Client: The target is a Corynebacterium HAD-IA family hydrolase: MALLIFDIDGTLIDSQPGIEASIRRTLSAYSIPHPEPDWFRSVLGPKIEHTFASLGLGADAVAHYREHYVKNGISQARLYPGIAELLAELVDAGHTLATASNKQLTTAHLALDHFDIKHHFSHIGGTTPTLNSKAAIIGDVLSQLTRHDTTVMIGDRLHDVEGARSHSIPTIVVGWGYGNANEWSCGEAFAPTVADLRGLIP

The starting binder is a nanobody, numbered sequentially along its chain: QVQLVESGGGLVQAGDSLRLSCAASGRINIVAEMGWFRQAPGKERERVASIYSIFGDTDYADSVKGRFTISRDNAKRTLYLQMNTLKPEDTAVYYCAAARGDRYIYWGQGTQVTVSS

The two are predicted to dock like this:
């Protein structure tokens, strides 16, 4: 049986409405003009610190964003259809599940609790002051769990593929998240739908 | 969407070895599993060997265990069947196939293997 490592945003949870709302709230608080709507697709997946740095904003803006996201943004997110059932089936098949997300670790716990899927995961990986790249977060997951014969990353963006490859881990890229057609071909396998993802996993 | 082309079949003597190849093209990244099937005259098509695309687990029919080996070369997009210690009862048309989910839906045209006694 395998270790399956999931990204959160764009893979388990459709976080875009909440992330956009929380970014917009923070930009308004700092009197920054709001970017065009298409810009928001480019900031789903990377760390929020990178997003605010690209706008000339630092740690205090990140803190403002996180406070709004915890209070309001999570409730504007949705679980992708079929995810809860998929996670239960994979645990029942004997797989070990973990997350590796650029989302702040405390926020990742809250989001997974909100959707009642946290209990499926043996380890929840997210961003901390010392784990600040996808590769580092995946490394932490591997250090916290017993060795598995097979490990596979499941994500929607190129950074999921790159982070996993730094550990010689193949990635299944999903088609329902925030990636584009170039990203759909960048991993070792591609799942257009949640049913297709289940079909790729024994 | 997925194209499969077999090669490497032919006429051999009992005890010989052959290696079959299957070139895969198209959208192979959606394929969960690949396999080799065979059909002898007057018989139903049967699974010979299979391999999961990303997880790598293999499975073999009892009649070929220890003699046949399935493998793949992801860089060349090629599936192989190494057939050792061939027997006359291995005579069949061999098909490369690929599954989406748990159903084999993509098939090659087949390559004949004939093992004379």
């Amino acid at each position: 049986m395998a270790l399956l490592i999931f990204d959160i945003d764009g893979t388990l949870i459709d976080s875009q409405p909440g992330i956009e709302a929380s970014i917009r709230r923070t930009l308004s608080a700092y009197s920054i003009p709001h970017p065009e709507p298409d810009w928001f697709r480019s900031v789903l997946g990377p760390k929020i610190e990178h997003t605010f740095a690209s706008l000339g904003l630092g740690a205090d803006a990140v803190a403002h964003y996180r406070e709004h996201y915890v209070k309001n943004g999570i409730s504007q997110a949705r679980l992708y259809p079929g995810i809860a059932e998929l996670l239960a089936e994979l645990v029942d098949a004997g797989h070990t599940l973990a997350t590796a997300s650029n989302k702040q670790l405390t926020t990742a716990h809250l989001a997974l609790d909100h959707f009642d899927i946290k209990h499926h995961f043996s380890h929840i990986g997210g961003t901390t002051p010392t784990l600040n790249s996808k590769a580092a977060i995946i490394g932490d997951v591997l250090s916290q769990l017993t060795r598995h014969d097979t490990t596979v990353m499941i994500g929607d963006r190129l950074h999921d593929v790159e982070g996993a490859r730094s550990h010689s881990i193949p990635t299944i890229v999903v088609g329902w998240g925030y990636g584009n057609a170039n990203e759909w071909s960048c991993g070792e396998a591609f799942a257009p739908t949640v049913a297709d993802l289940r079909g790729l996993i024994p | 969407q997925v194209q499969l082309v077999e090669s490497g079949g032919g006429l051999v003597q009992a005890g010989d070895s052959l290696r079959l190849s299957c070139a895969a093209s198209g959208r192979i990244n959606i394929v969960a599993e690949m396999g080799w099937f065979r059909q002898a005259p007057g018989k139903e098509r049967e699974r010979v060997a299979s391999i999961y695309s990303i997880f790598g687990d293999t499975d073999y029919a009892d009649s070929v265990k220890g003699r046949f080996t399935i493998s793949r070369d992801n860089a060349k997009r090629t599936l192989y069947l190494q057939m050792n210690t061939l027997k006359p009862e291995d005579t069949a048309v061999y098909y490369c196939a690929a599954a989406r989910g748990d159903r084999y839906i993509y098939w090659g045209q087949g390559t004949q293997v004939t093992v004379s006694s």

Consultant: All structures and outcomes here are computed predictions, with nothing measured in a lab.

Client: The first variant is R27L+F55R. The binder's R27, in CDR1, grazes target F190, while F55, in CDR2, nestles among target A2, L4, T150, V152, I201 and P202. Should I worry about wrecking binding?

Consultant: Yes, binding is predicted to worsen greatly, and no reliable bound arrangement emerges. Putting a charge into that mostly hydrophobic pocket is a likely cause, though R27L may contribute.

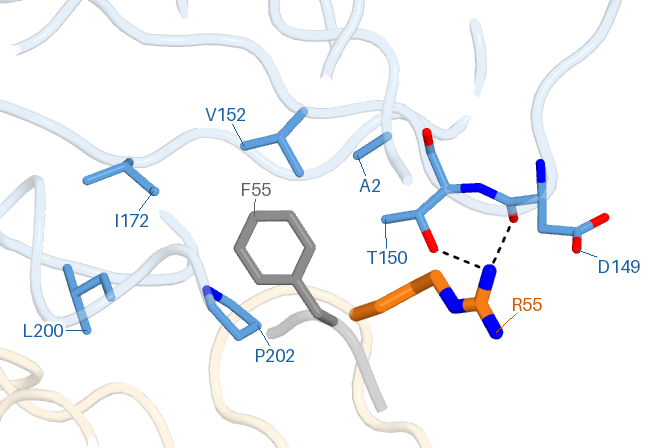
F55R is shown near target A2, T150, V152 and P202, with the old side chain gray, the new one orange and target residues blue. These views use one predicted model apiece and draw its polar contacts as dashes; the description keeps to bonds found in a majority of the models.

Client: Is N29Y+F55E likely to make the binder stickier? It changes the same pocket residue, plus N29 in CDR1, which rests on target A189 and F190 and shares a backbone hydrogen bond with F190.

Consultant: No, it is predicted to be far less sticky, with no convincing placement on the target. The pocket probably suits a negative charge as poorly as a positive one, but the two edits aren't separated.

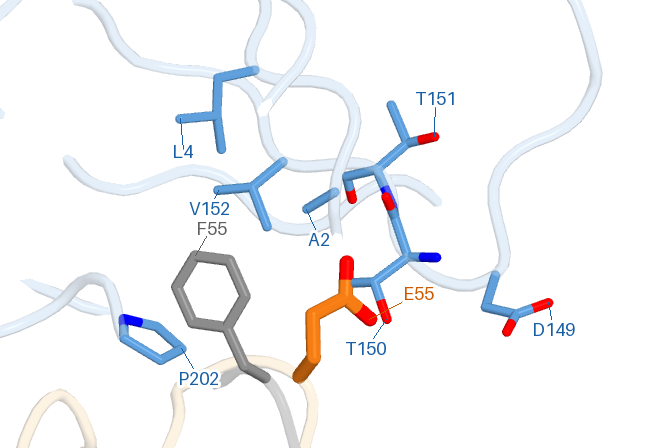
F55E is overlaid on the earlier design's pose, near target A2, L4, T150 and V152.

Client: Is I54S+F55Y favourable? Next to F55, the binder's I54 lies against target P170 and I172.

Consultant: No, the prediction is strongly unfavourable, and the binder's position becomes uncertain. Both edits bring hydroxyls to a greasy surface, where shedding their water may cost more than it returns.

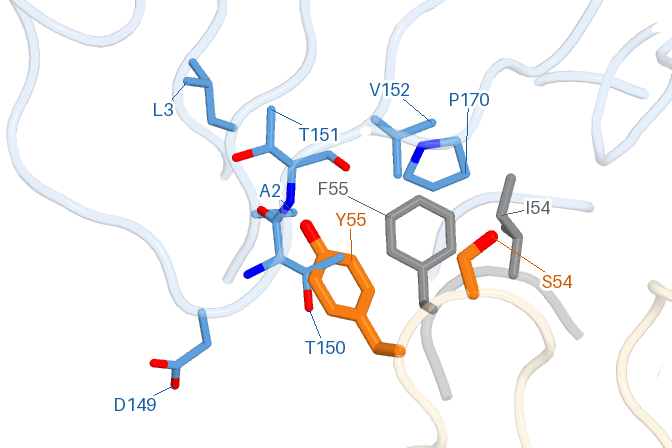
I54S+F55Y is overlaid on the earlier design's pose, near target A2, T150, V152 and P170.

Client: Does Y52V+F55W weaken binding? The binder's Y52, in CDR2, touches target P202, as F55 does.

Consultant: Yes, predicted binding weakens. Binder V52 has no lasting contact, and W55 stays in the pocket but misses target L4. New contacts from binder N29 to target W184 and binder I54 to target E188 don't compensate. Valine may be too short, and tryptophan the wrong shape. The starting sequence remains the working design.

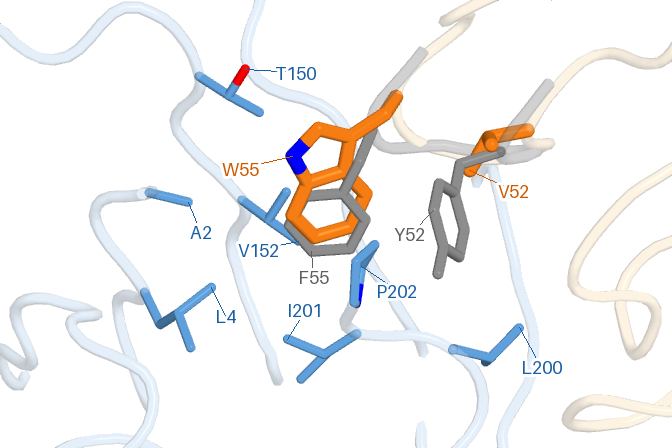
Y52V+F55W is shown with target A2, L4, V152, I201 and P202.

Client: Y52W+D102Y enlarges that ring against target P202 and replaces the binder's D102, a CDR3 residue without a stable contact. Should I be worried?

Consultant: No, it is predicted to enhance binding, and it becomes the working design. Binder W52 spans target L200, I201 and P202. Binder Y102 lies on target G199 and hydrogen-bonds to the backbone of R198 and I201, while binder I54 gains target V152, E188 and A189. Broader aromatic coverage of the target's C-terminal stretch probably helps, though neither edit can take sole credit.

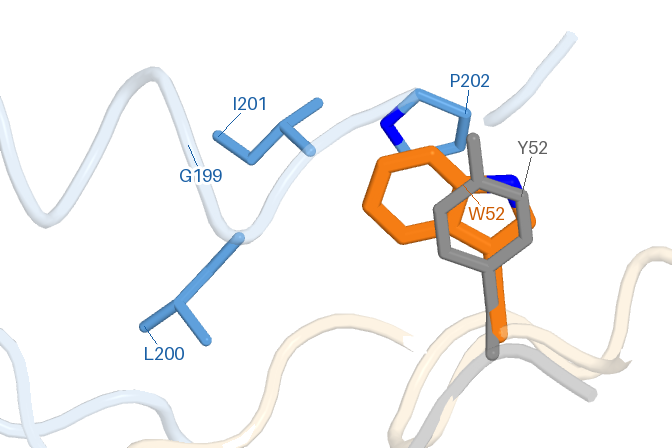
Y52W is shown beside target G199, L200, I201 and P202.

Client: Would V31L+A32G make it stickier? In CDR1, V31 just brushes target L200, and the binder's A32 sits against it.

Consultant: No, expected binding falls sharply, and no dependable complex forms in the prediction. Leucine might crowd the interface, or the pair might reshape the loop, but there are no contacts to judge by.

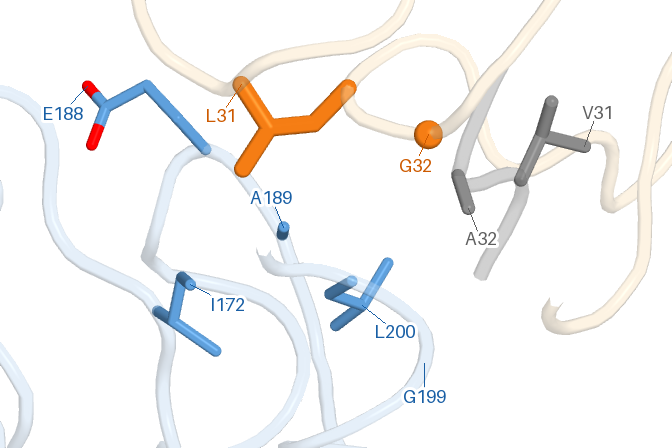
V31L+A32G is overlaid on the earlier design's pose, near target I172, A189, G199 and L200.

Client: Could you say whether N29R+R100A is favourable? Binder N29 touches target A189 and bonds to the F190 backbone, and R100, in CDR3, forms a salt bridge with target D196.

Consultant: It is computed to be very unfavourable, leaving the binding geometry unresolved. Alanine cannot keep the salt bridge, and arginine may fit poorly at 29, so either could be responsible.

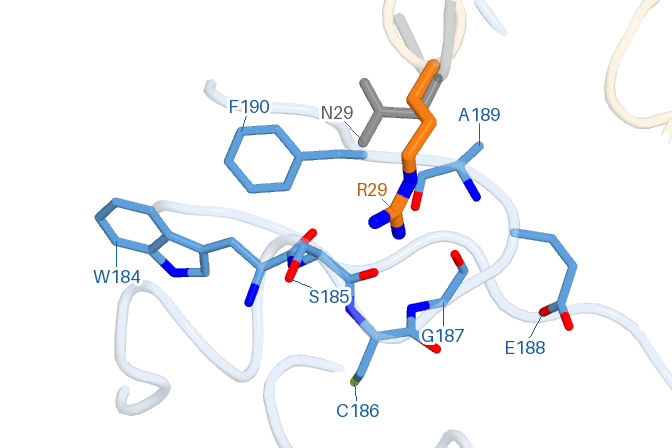
N29R is overlaid on the earlier design's pose, near target W184, S185, A189 and F190.

Client: Does I54P+Y102W weaken binding? Binder I54 meets target V152, P170, E188 and A189, while binder Y102 touches target G199 and bonds to the backbone of R198 and I201.

Consultant: Yes, the predicted loss is large, with no trustworthy fit. Proline may distort CDR2, and tryptophan lacks the hydroxyl that probably anchors Y102.

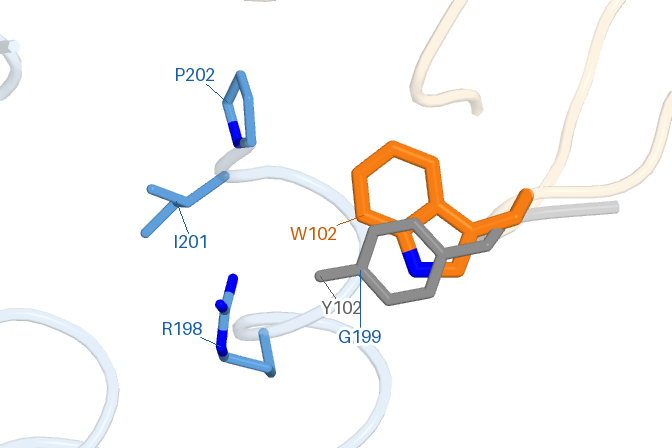
Y102W is shown with target R198, G199, I201 and P202.

Client: N29Y+D57E changes the binder's contact with target A189 and F190, along with D57 in CDR2, which skims target P202. Is there reason to worry?

Consultant: Yes, binding is predicted to be much worse. Binder Y29 keeps the backbone bond but leans on target F190 instead of A189. Binder E57 only grazes target M1 and P202, and binder I54 loses target V152. The ring may nudge the binder out of place, though these modest changes hardly explain so large a drop.

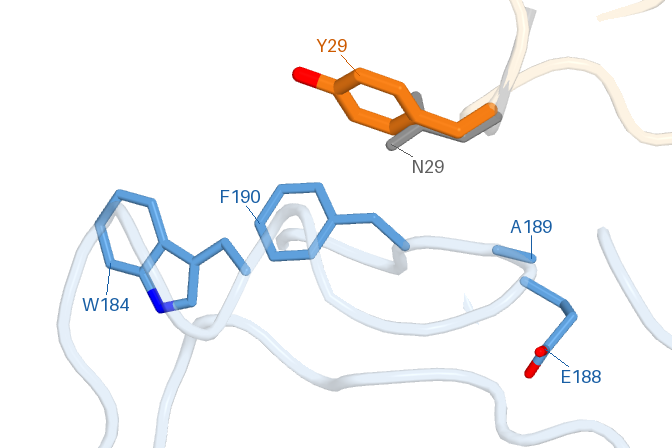
N29Y is shown with target W184, E188, A189 and F190.

Client: Is I54F+R100H likely to be stickier? Binder I54 occupies the patch around target V152 and P170, and binder R100 pairs with target D196.

Consultant: No, it is modelled as far less sticky. Binder F54 adds target T171 and I172, but binder H100 scarcely reaches target D196. Histidine is shorter and mostly neutral, so the lost salt bridge is one plausible cause, and extra bulk at 54 is another.

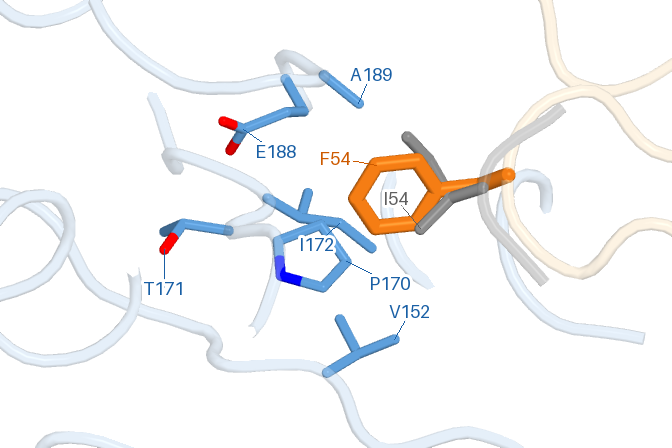
I54F is shown among target V152, P170, T171, I172, E188 and A189.

Client: Is N29R+I54F a favourable pairing? Both original binder residues touch target A189.

Consultant: No, it is predicted to be highly unfavourable. Binder R29 keeps the bond to target F190 and adds bonds to the backbone of S185 and G187, while binder F54 again covers the wider patch. The contacts don't explain the loss. Both edits also appear in other poor variants, so perhaps these positions dislike bulk.

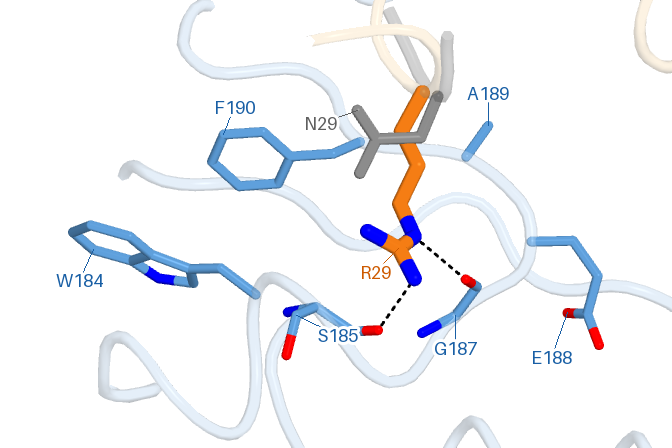
N29R is shown with target S185, G187, A189 and F190.

Client: Does A32G+I54V weaken binding? It trims binder A32, against target L200, and binder I54, against target V152, P170, E188 and A189.

Consultant: No, predicted binding strengthens, and both edits join the working design. Binder G32 only brushes target G199 and L200, and binder V54 retains target V152 and P170. Elsewhere, binder I30 and Y102 gain packing against target P192 and R198, respectively. Smaller residues may let the loops settle closer. Glycine is evidently acceptable here, which casts suspicion on V31L in the earlier pair.

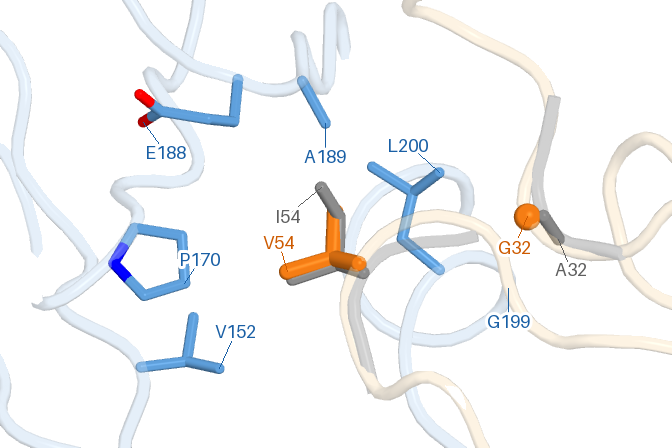
A32G+I54V is shown with target V152, P170, G199 and L200.

Client: Should I worry about S53L+G101R? In CDR2, S53 has no consistent target contact, and in CDR3, G101 lightly touches target G199.

Consultant: No, binding is expected to improve, and this becomes the working design. Binder R101 hydrogen-bonds to target T193, lies along A195 and D196, and gives D196 another salt bridge. Binder L53 still has no lasting contact, so arginine is the likelier contributor, although no variant isolates it.

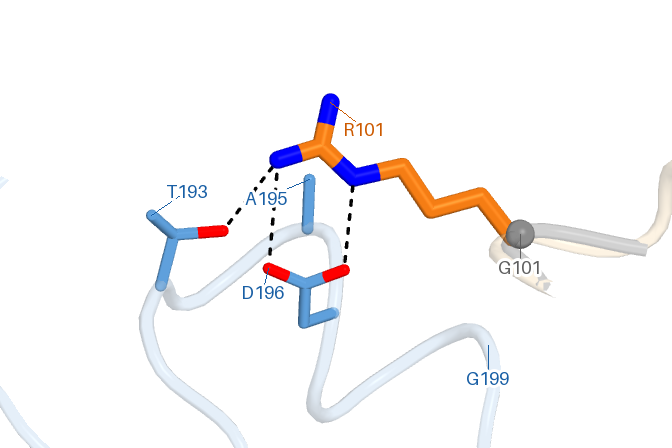
G101R is shown with target T193, A195, D196 and G199.

Client: Might W52V+Y102E make it stickier? Binder W52 covers target L200, I201 and P202, while binder Y102 hydrogen-bonds to target R198 and I201 and rests on R198 and G199.

Consultant: No, it is predicted to be less sticky. Binder V52 reaches only target P202, and binder E102 loses the hydrogen bonds. Binder R101 also slips off target A195, although binder N29 and I30 gain packing with target F190. This stretch seems to prefer broad rings, which neither replacement offers.

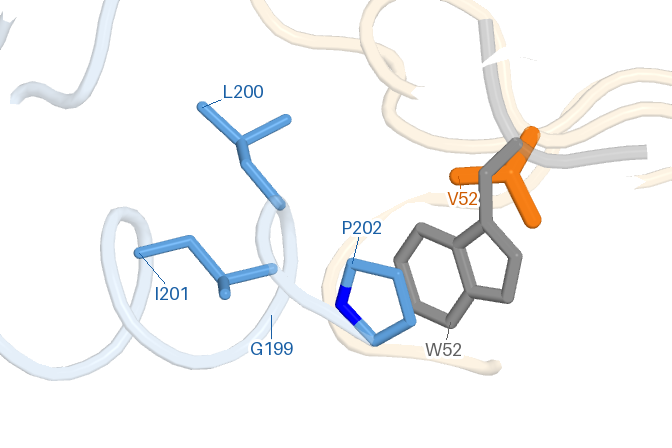
W52V is shown beside target G199, L200, I201 and P202.

Client: Does G32P+D57G weaken binding? Binder G32 makes glancing contact with target G199 and L200, as binder D57 does with target P202.

Consultant: Yes, computed binding weakens greatly. Binder P32 presses on target L200, and binder G57 has no stable contact. Binder I30 loses target P192, and binder R101 loses target T193 and A195. Proline may undo the close seating, while glycine may loosen CDR2.

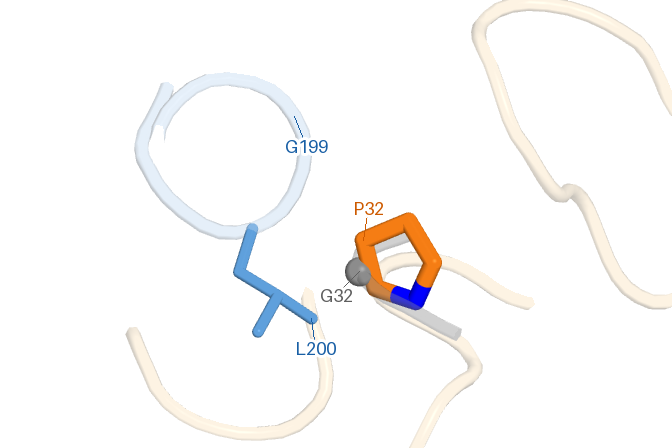
G32P is shown next to target G199 and L200.

Client: Which design comes out best overall?

Consultant: The working design carrying A32G+Y52W+S53L+I54V+G101R+D102Y is predicted to bind far better than the start, with a confidently modelled interface. Its sequence is: QVQLVESGGGLVQAGDSLRLSCAASGRINIVGEMGWFRQAPGKERERVASIWLVFGDTDYADSVKGRFTISRDNAKRTLYLQMNTLKPEDTAVYYCAAARRYRYIYWGQGTQVTVSS

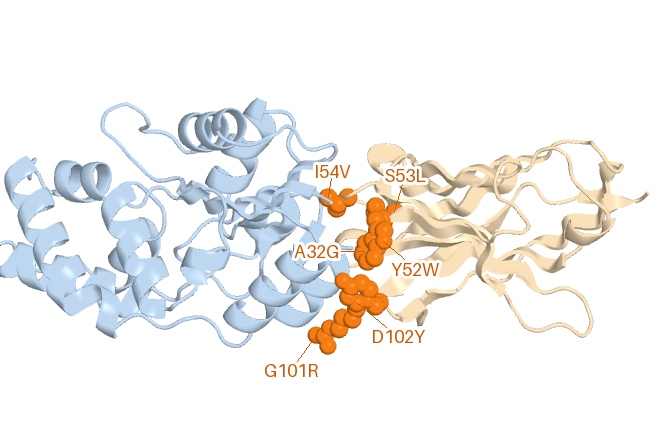
The whole final complex is shown with the target pale blue, the binder pale orange and side chains that differ from the start as orange spheres.

Client: What does this target want from a binder?

Consultant: The predictions favour phenylalanine at binder position 55, in the hydrophobic pocket around target L4 and V152, with a compact valine at 54. Along target R198 to P202, they favour broad aromatics, with binder W52 for packing and Y102 for hydrogen bonds as well. Arginines at binder 100 and 101 suit target D196. In CDR1, they favour N29 against the target's F190 backbone, I30 on target P192, and a tiny residue at 32.

Because the edits come in pairs, individual preferences remain inferences. Still, the predictions argue against charge at binder 55, bulk at 29, 31 or 54, proline at 32 or 54, and giving up R100 or the rings at 52 and 102.